# Reading a minibinder interface on a DUF4844 protein

A leucine sits in a threonine-rich loop of the target, a DUF4844 domain-containing protein, beside a helix lined with glutamates. An 89-residue minibinder is modelled across both features.

Target sequence: MTKTIITILTIFTLAACEPKKIETQKNAMNKFEQFKAKEKFVIDTTTLYPGIGNPKLKPILTEKINNVADSFQTISKTQNPTDEDYQKEIEKGLASFDDIYNDLDTEDRERVCFYFEEIMDIVGLKSSEGKLNDFMY

Starting binder: MAARARSGPLTEREREIIEEIMALLDKDYRESERPLIRGFLESLTEEELEELYEILREQKARGDPTPAEQMAAMRAYQREVRRRRGARW

That leucine is target Leu48. Binder helix 2 meets it with Leu36 and Phe40, and helix 4 with Met71 and Arg75. Helix 4 also pairs Arg75, Arg79 and Arg82 with target Glu107, Glu110 and Glu117, respectively, before giving way to a short tail.

Every structure and every change in binding described here comes from calculation, not experiment. Each candidate makes one or more substitutions in the baseline, the best binder so far, and is compared with it.

## Helix 4, the tail and the target's loop

What does Gln78Arg + Ala87Gly + Trp89Phe do to the starting binder? Computed binding stays about the same, and the baseline is kept. Gln78 rests against target Thr47; arginine adds a hydrogen bond to that residue's backbone and salt bridges to target Glu107 and Glu110. In the tail, where neither old residue has a steady partner, Gly87 grazes target Glu117 and Phe89 settles onto a patch including target Cys113, Phe114 and Leu132. Binder Arg82, meanwhile, loses its packing against target Phe114. A busier interface need not be a better one.

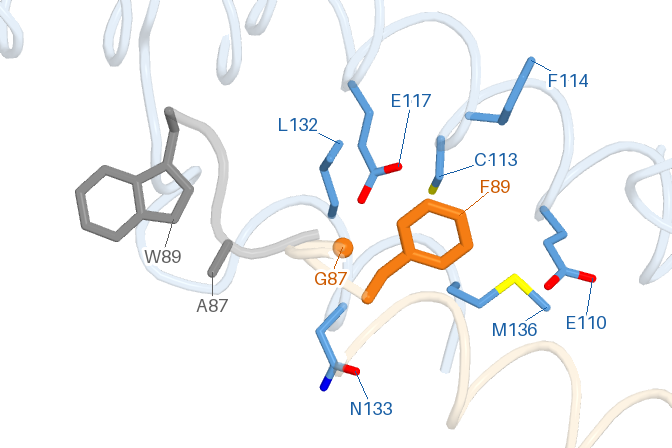
Trp89Phe and Ala87Gly near target Cys113, Phe114, Glu117 and Leu132, with old side chains in gray, new ones in orange and target residues in blue. Each close-up shows one of several predicted models, with close polar atoms joined by dashes; some don't hold up in repeat predictions, and the text doesn't count them.

How does Leu36Ile + Arg79Ile + Gly86Leu fare? It is predicted to weaken binding greatly, and no reliable complex emerges. In the baseline, Leu36 nestles among target Ile43, Thr45, Leu48, Tyr49 and Pro50, Arg79 pairs with target Glu110, and Gly86 has no steady contact. Isoleucine branches closer to the backbone than leucine and cannot replace arginine's charge. Either change could hurt, but this candidate does not separate the three substitutions.

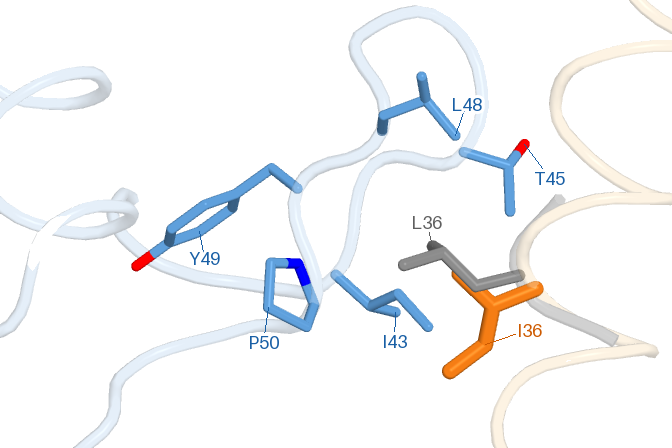
Leu36Ile beside target Ile43, Thr45, Leu48, Tyr49 and Pro50, overlaid on the baseline's pose.

What happens with Arg82His alone? Computed binding goes up, and this candidate becomes the baseline. Arg82, on helix 4, lies against target Phe114 and forms a salt bridge with target Glu117. Histidine keeps the packing and hydrogen-bonds to the glutamate instead, while binder Arg88 gains a backbone-to-backbone hydrogen bond with target Ser128. A compact, polar ring may suit a spot bordered by both an aromatic group and an acid.

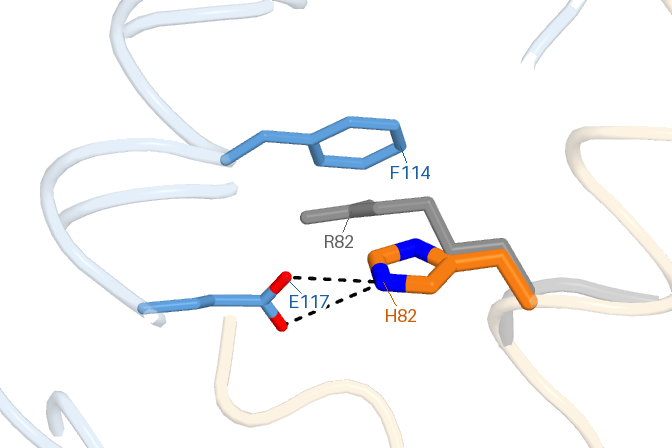
Arg82His with target Phe114 and Glu117.

Where does Met71Gly lead? The calculation strongly disfavors it and cannot place the binder with confidence. Met71 only brushes target Leu48 in this baseline, so direct contact hardly explains so large a loss. Glycine makes helices more flexible and leaves empty space where methionine sits, which could unsettle helix 4.

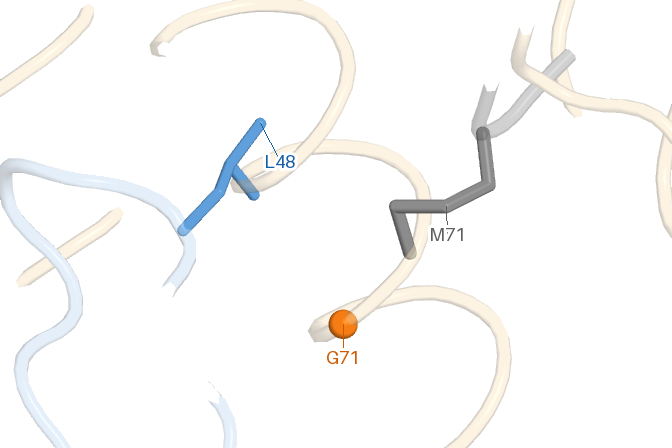
Met71Gly near target Leu48, overlaid on the baseline's pose.

What is the effect of Gln78Asp, further along that helix? It is predicted to be severely damaging, with no dependable model of the complex. The neutral glutamine leans on target Thr47, close to the acidic helix. Aspartate is shorter and negatively charged, so it may lose that contact while being repelled by target Glu110.

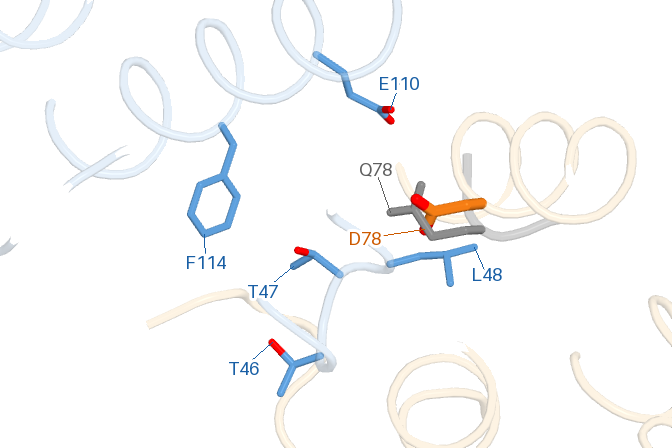
Gln78Asp among target Thr46, Thr47, Leu48, Glu110 and Phe114.

## Around the target's threonine-rich loop

How does the calculation respond to Phe40Leu + Arg75Lys + Arg88Glu? Computed binding drops sharply, and the binder's position becomes uncertain. In the baseline, Phe40 and Arg75 both press against target Leu48, and Arg75 also hydrogen-bonds to its backbone and pairs with target Glu107. In the tail, Arg88 forms a salt bridge with target Asp121. Leucine offers less surface than phenylalanine, lysine lacks arginine's broad hydrogen-bonding group, and glutamate would set one acid against another. Any of these could contribute.

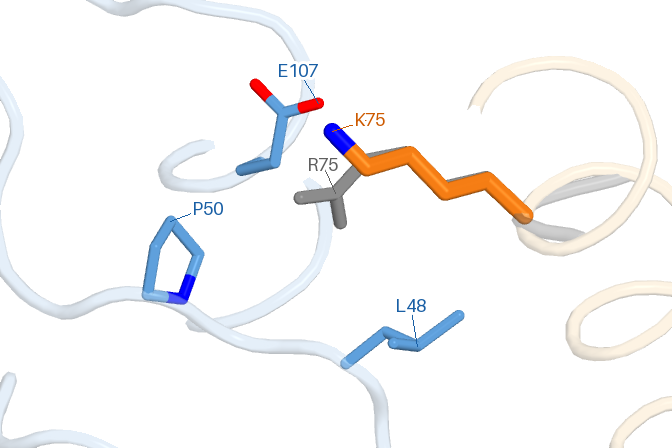
Arg75Lys near target Leu48, Pro50 and Glu107, overlaid on the baseline's pose.

What about Gly39Pro in helix 2? It is predicted to weaken binding considerably, and no convincing bound arrangement is found. Gly39 makes only glancing contact with target Thr45. Proline lacks the backbone hydrogen that a helix uses for bonding, so it may distort the stretch that presents binder Leu36 and Phe40 to the loop.

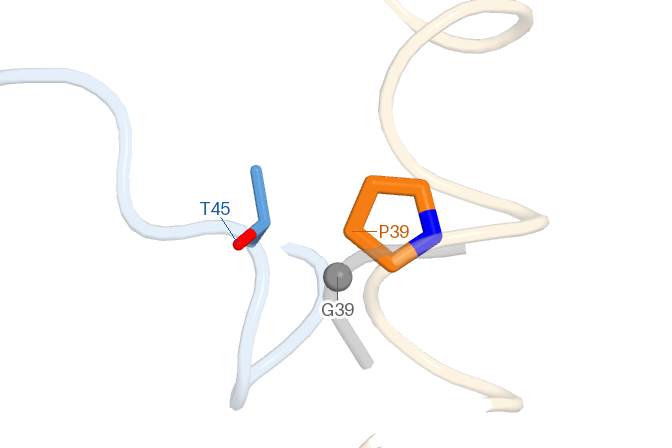
Gly39Pro next to target Thr45.

## Facing the target's glutamates

What follows from Arg79Glu on helix 4? This candidate is heavily disfavored by the calculation and yields no trustworthy complex. Arg79 forms a salt bridge with target Glu110, and reversing its charge probably turns attraction into repulsion.

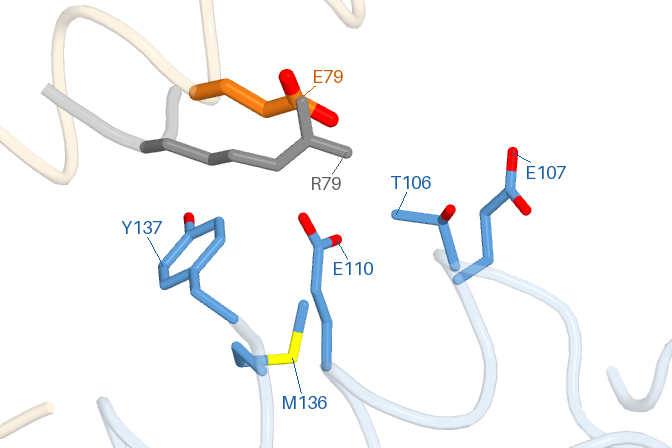
Arg79Glu with target Thr106, Glu107, Glu110, Met136 and Tyr137.

And Arg75Glu, one helical turn earlier? Computed binding falls steeply here too, leaving the binder's placement unresolved. Arg75 links the two parts of the site, holding the backbone of target Leu48 while pairing with target Glu107. A charged glutamate side chain cannot donate that hydrogen bond and would be expected to repel the neighboring acid.

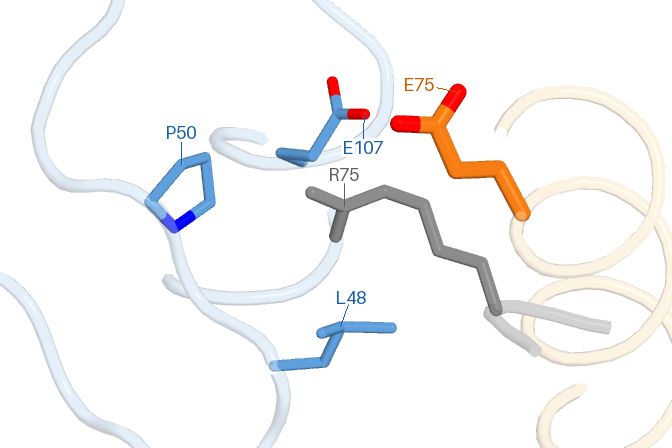
Arg75Glu with target Leu48, Pro50 and Glu107.

How does Arg79Gln compare with the baseline? It is predicted to weaken binding, though less drastically than glutamate at this position. The salt bridge to target Glu110 dwindles to a faint touch, and binder His82 loses its packing against target Phe114. Together, the two single substitutions suggest an order of preference at binder position 79: positive, then neutral, then negative.

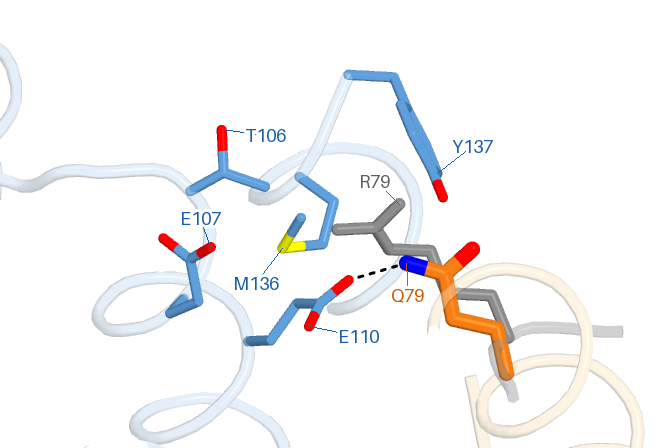
Arg79Gln with target Thr106, Glu107, Glu110, Met136 and Tyr137.

## Helix 2 and the binder's loops

What does Phe40Met do? It is predicted to be highly damaging, and the complex can no longer be modelled reliably. Phe40 lays its ring against target Leu48. Methionine is also hydrophobic, but it is slender and flexible, which suggests that this position depends on shape as well as nonpolar character.

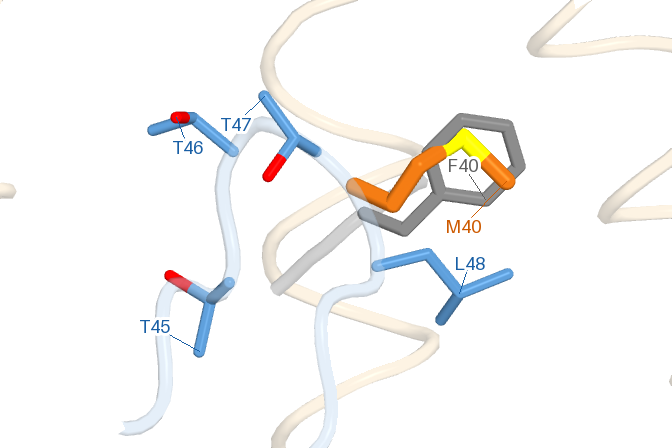
Phe40Met beside target Thr45, Thr46, Thr47 and Leu48.

What comes of Asp26Ser, in a binder loop? It is predicted to strengthen binding, and it joins Arg82His in the baseline. Neither aspartate nor serine makes steady contact with the target, so the contacts do not explain the gain. Removing a negative charge might help against an acidic site, or serine might suit the loop better, but both ideas are conjecture.

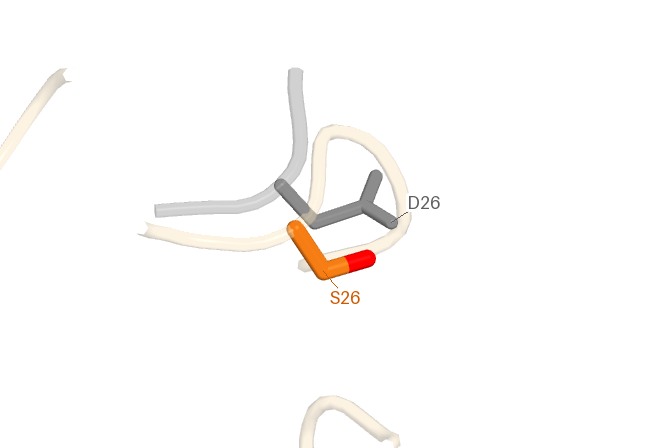
Asp26Ser, with no target residue near enough to be drawn.

How does Ala3Thr + Ser7Thr + Gln78Arg turn out? Computed binding goes down markedly, and the baseline stands. Binder positions 3 and 7, in the opening loop, have no lasting target contacts before or after. Arg78 retains glutamine's packing against target Thr47, adding a hydrogen bond to its backbone and a salt bridge to target Glu110. Binder Phe40 and Met71 also gain contact with the target's loop. These gains do not account for the loss; the threonines might disturb the binder itself, but their effect is not isolated.

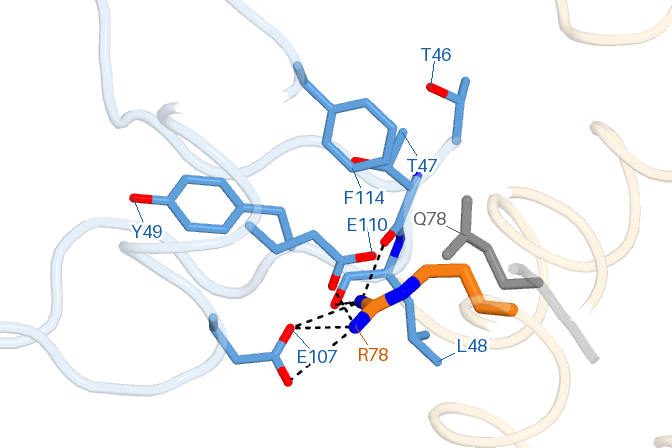
Gln78Arg with nearby target residues, including Thr47, Glu107, Glu110 and Phe114.

## The surface around target Phe114

What does Gln78Arg + Ala87Gly + Trp89Phe do now that the baseline carries His82 and Ser26? This time it is predicted to be advantageous, and all three substitutions are carried forward. Where Gln78 simply rests on target Thr47, Arg78 also bonds to its backbone, reaches target Phe114 and pairs with target Glu110. Trp89 already covers target Glu110, Cys113, Phe114, Leu132 and Met136 in this baseline. The smaller Phe89 keeps those partners and adds target Glu117, which binder position 87 skims as either alanine or glycine.

Elsewhere, binder Phe40 gains a backbone hydrogen bond with target Thr45. Binder Arg88 trades its bond to target Ser128 for bonds to the backbones of target Leu125 and Lys126, and its charge no longer crowds that of the lysine. No single substitution can take the credit. Since the same trio makes little predicted difference to the starting binder, its value appears to depend on the surrounding sequence.

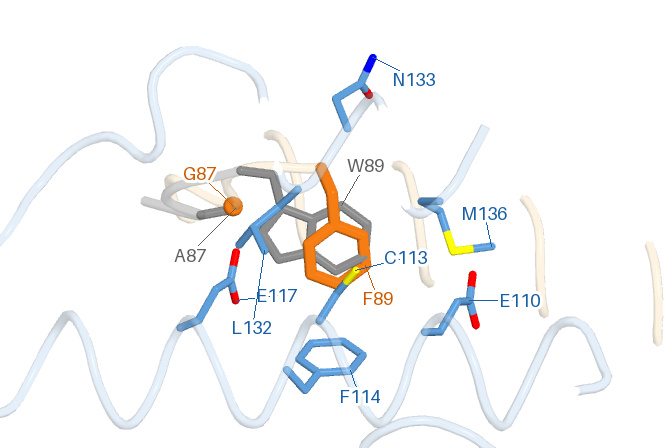
Trp89Phe and Ala87Gly with target Glu110, Cys113, Phe114, Glu117, Leu132 and Met136.

What happens when His82Arg restores the original residue on helix 4? The calculation disfavors it by a wide margin and finds no secure placement for the binder. His82 packs against target Phe114 and hydrogen-bonds to target Glu117. A longer arginine may fit poorly with binder Arg78 and Phe89 nearby. Yet the first candidate holds all three and still forms a modelled complex, so crowding alone does not explain the size of the loss.

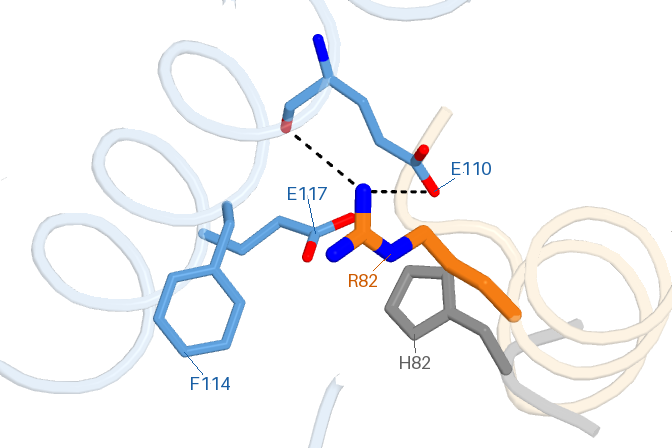
His82Arg with target Glu110, Phe114 and Glu117.

How does Phe89Asp fare at the tip of the tail? It is predicted to weaken binding severely, with no credible bound structure. Phe89 covers the largely nonpolar patch of target Cys113, Phe114, Leu132 and Met136, flanked by target Glu110 and Glu117. Aspartate probably gives up that packing while bringing a negative charge between two acids.

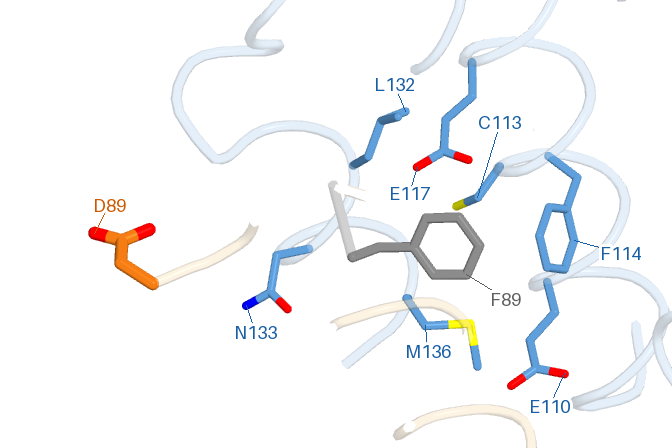
Phe89Asp near target Glu110, Cys113, Phe114, Glu117, Leu132 and Met136, overlaid on the baseline's pose.

## The whole interface

The best design overall carries Asp26Ser + Gln78Arg + Arg82His + Ala87Gly + Trp89Phe. It is predicted to bind far better than the starting binder, and its interface is modelled with confidence.

Final binder: MAARARSGPLTEREREIIEEIMALLSKDYRESERPLIRGFLESLTEEELEELYEILREQKARGDPTPAEQMAAMRAYRREVHRRRGGRF

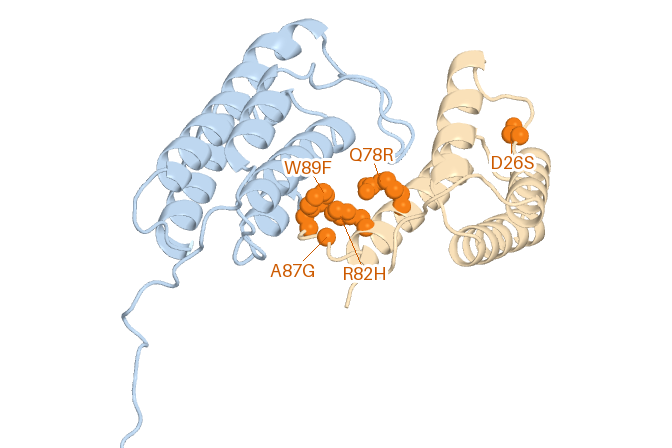
The final complex, with the target in pale blue, the binder in pale orange and side chains that differ from the start as orange spheres.

Against the loop around target Leu48, the predictions favor well-fitted hydrophobic side chains: binder Leu36, an aromatic Phe40 and Met71. Along the target's acidic helix they favor positive charge, with binder Arg75 linking the loop to target Glu107, and binder Arg78 and Arg79 meeting target Glu110. Binder position 82 does better with histidine than arginine beside target Phe114 and Glu117. In the binder's tail, Arg88 pairs with target Asp121 and an aromatic ring at 89 covers the nonpolar patch. The evidence for Leu36, Arg78 and Arg88, and for phenylalanine over tryptophan at 89, is less direct, since it comes from combined substitutions.

The predictions argue against acids at binder positions 75, 78, 79 and 89, against neutralizing Arg79, and against methionine in place of Phe40. They also disfavor proline at 39 and glycine at 71, where direct contact is light but the binder's helices probably need to hold their shape.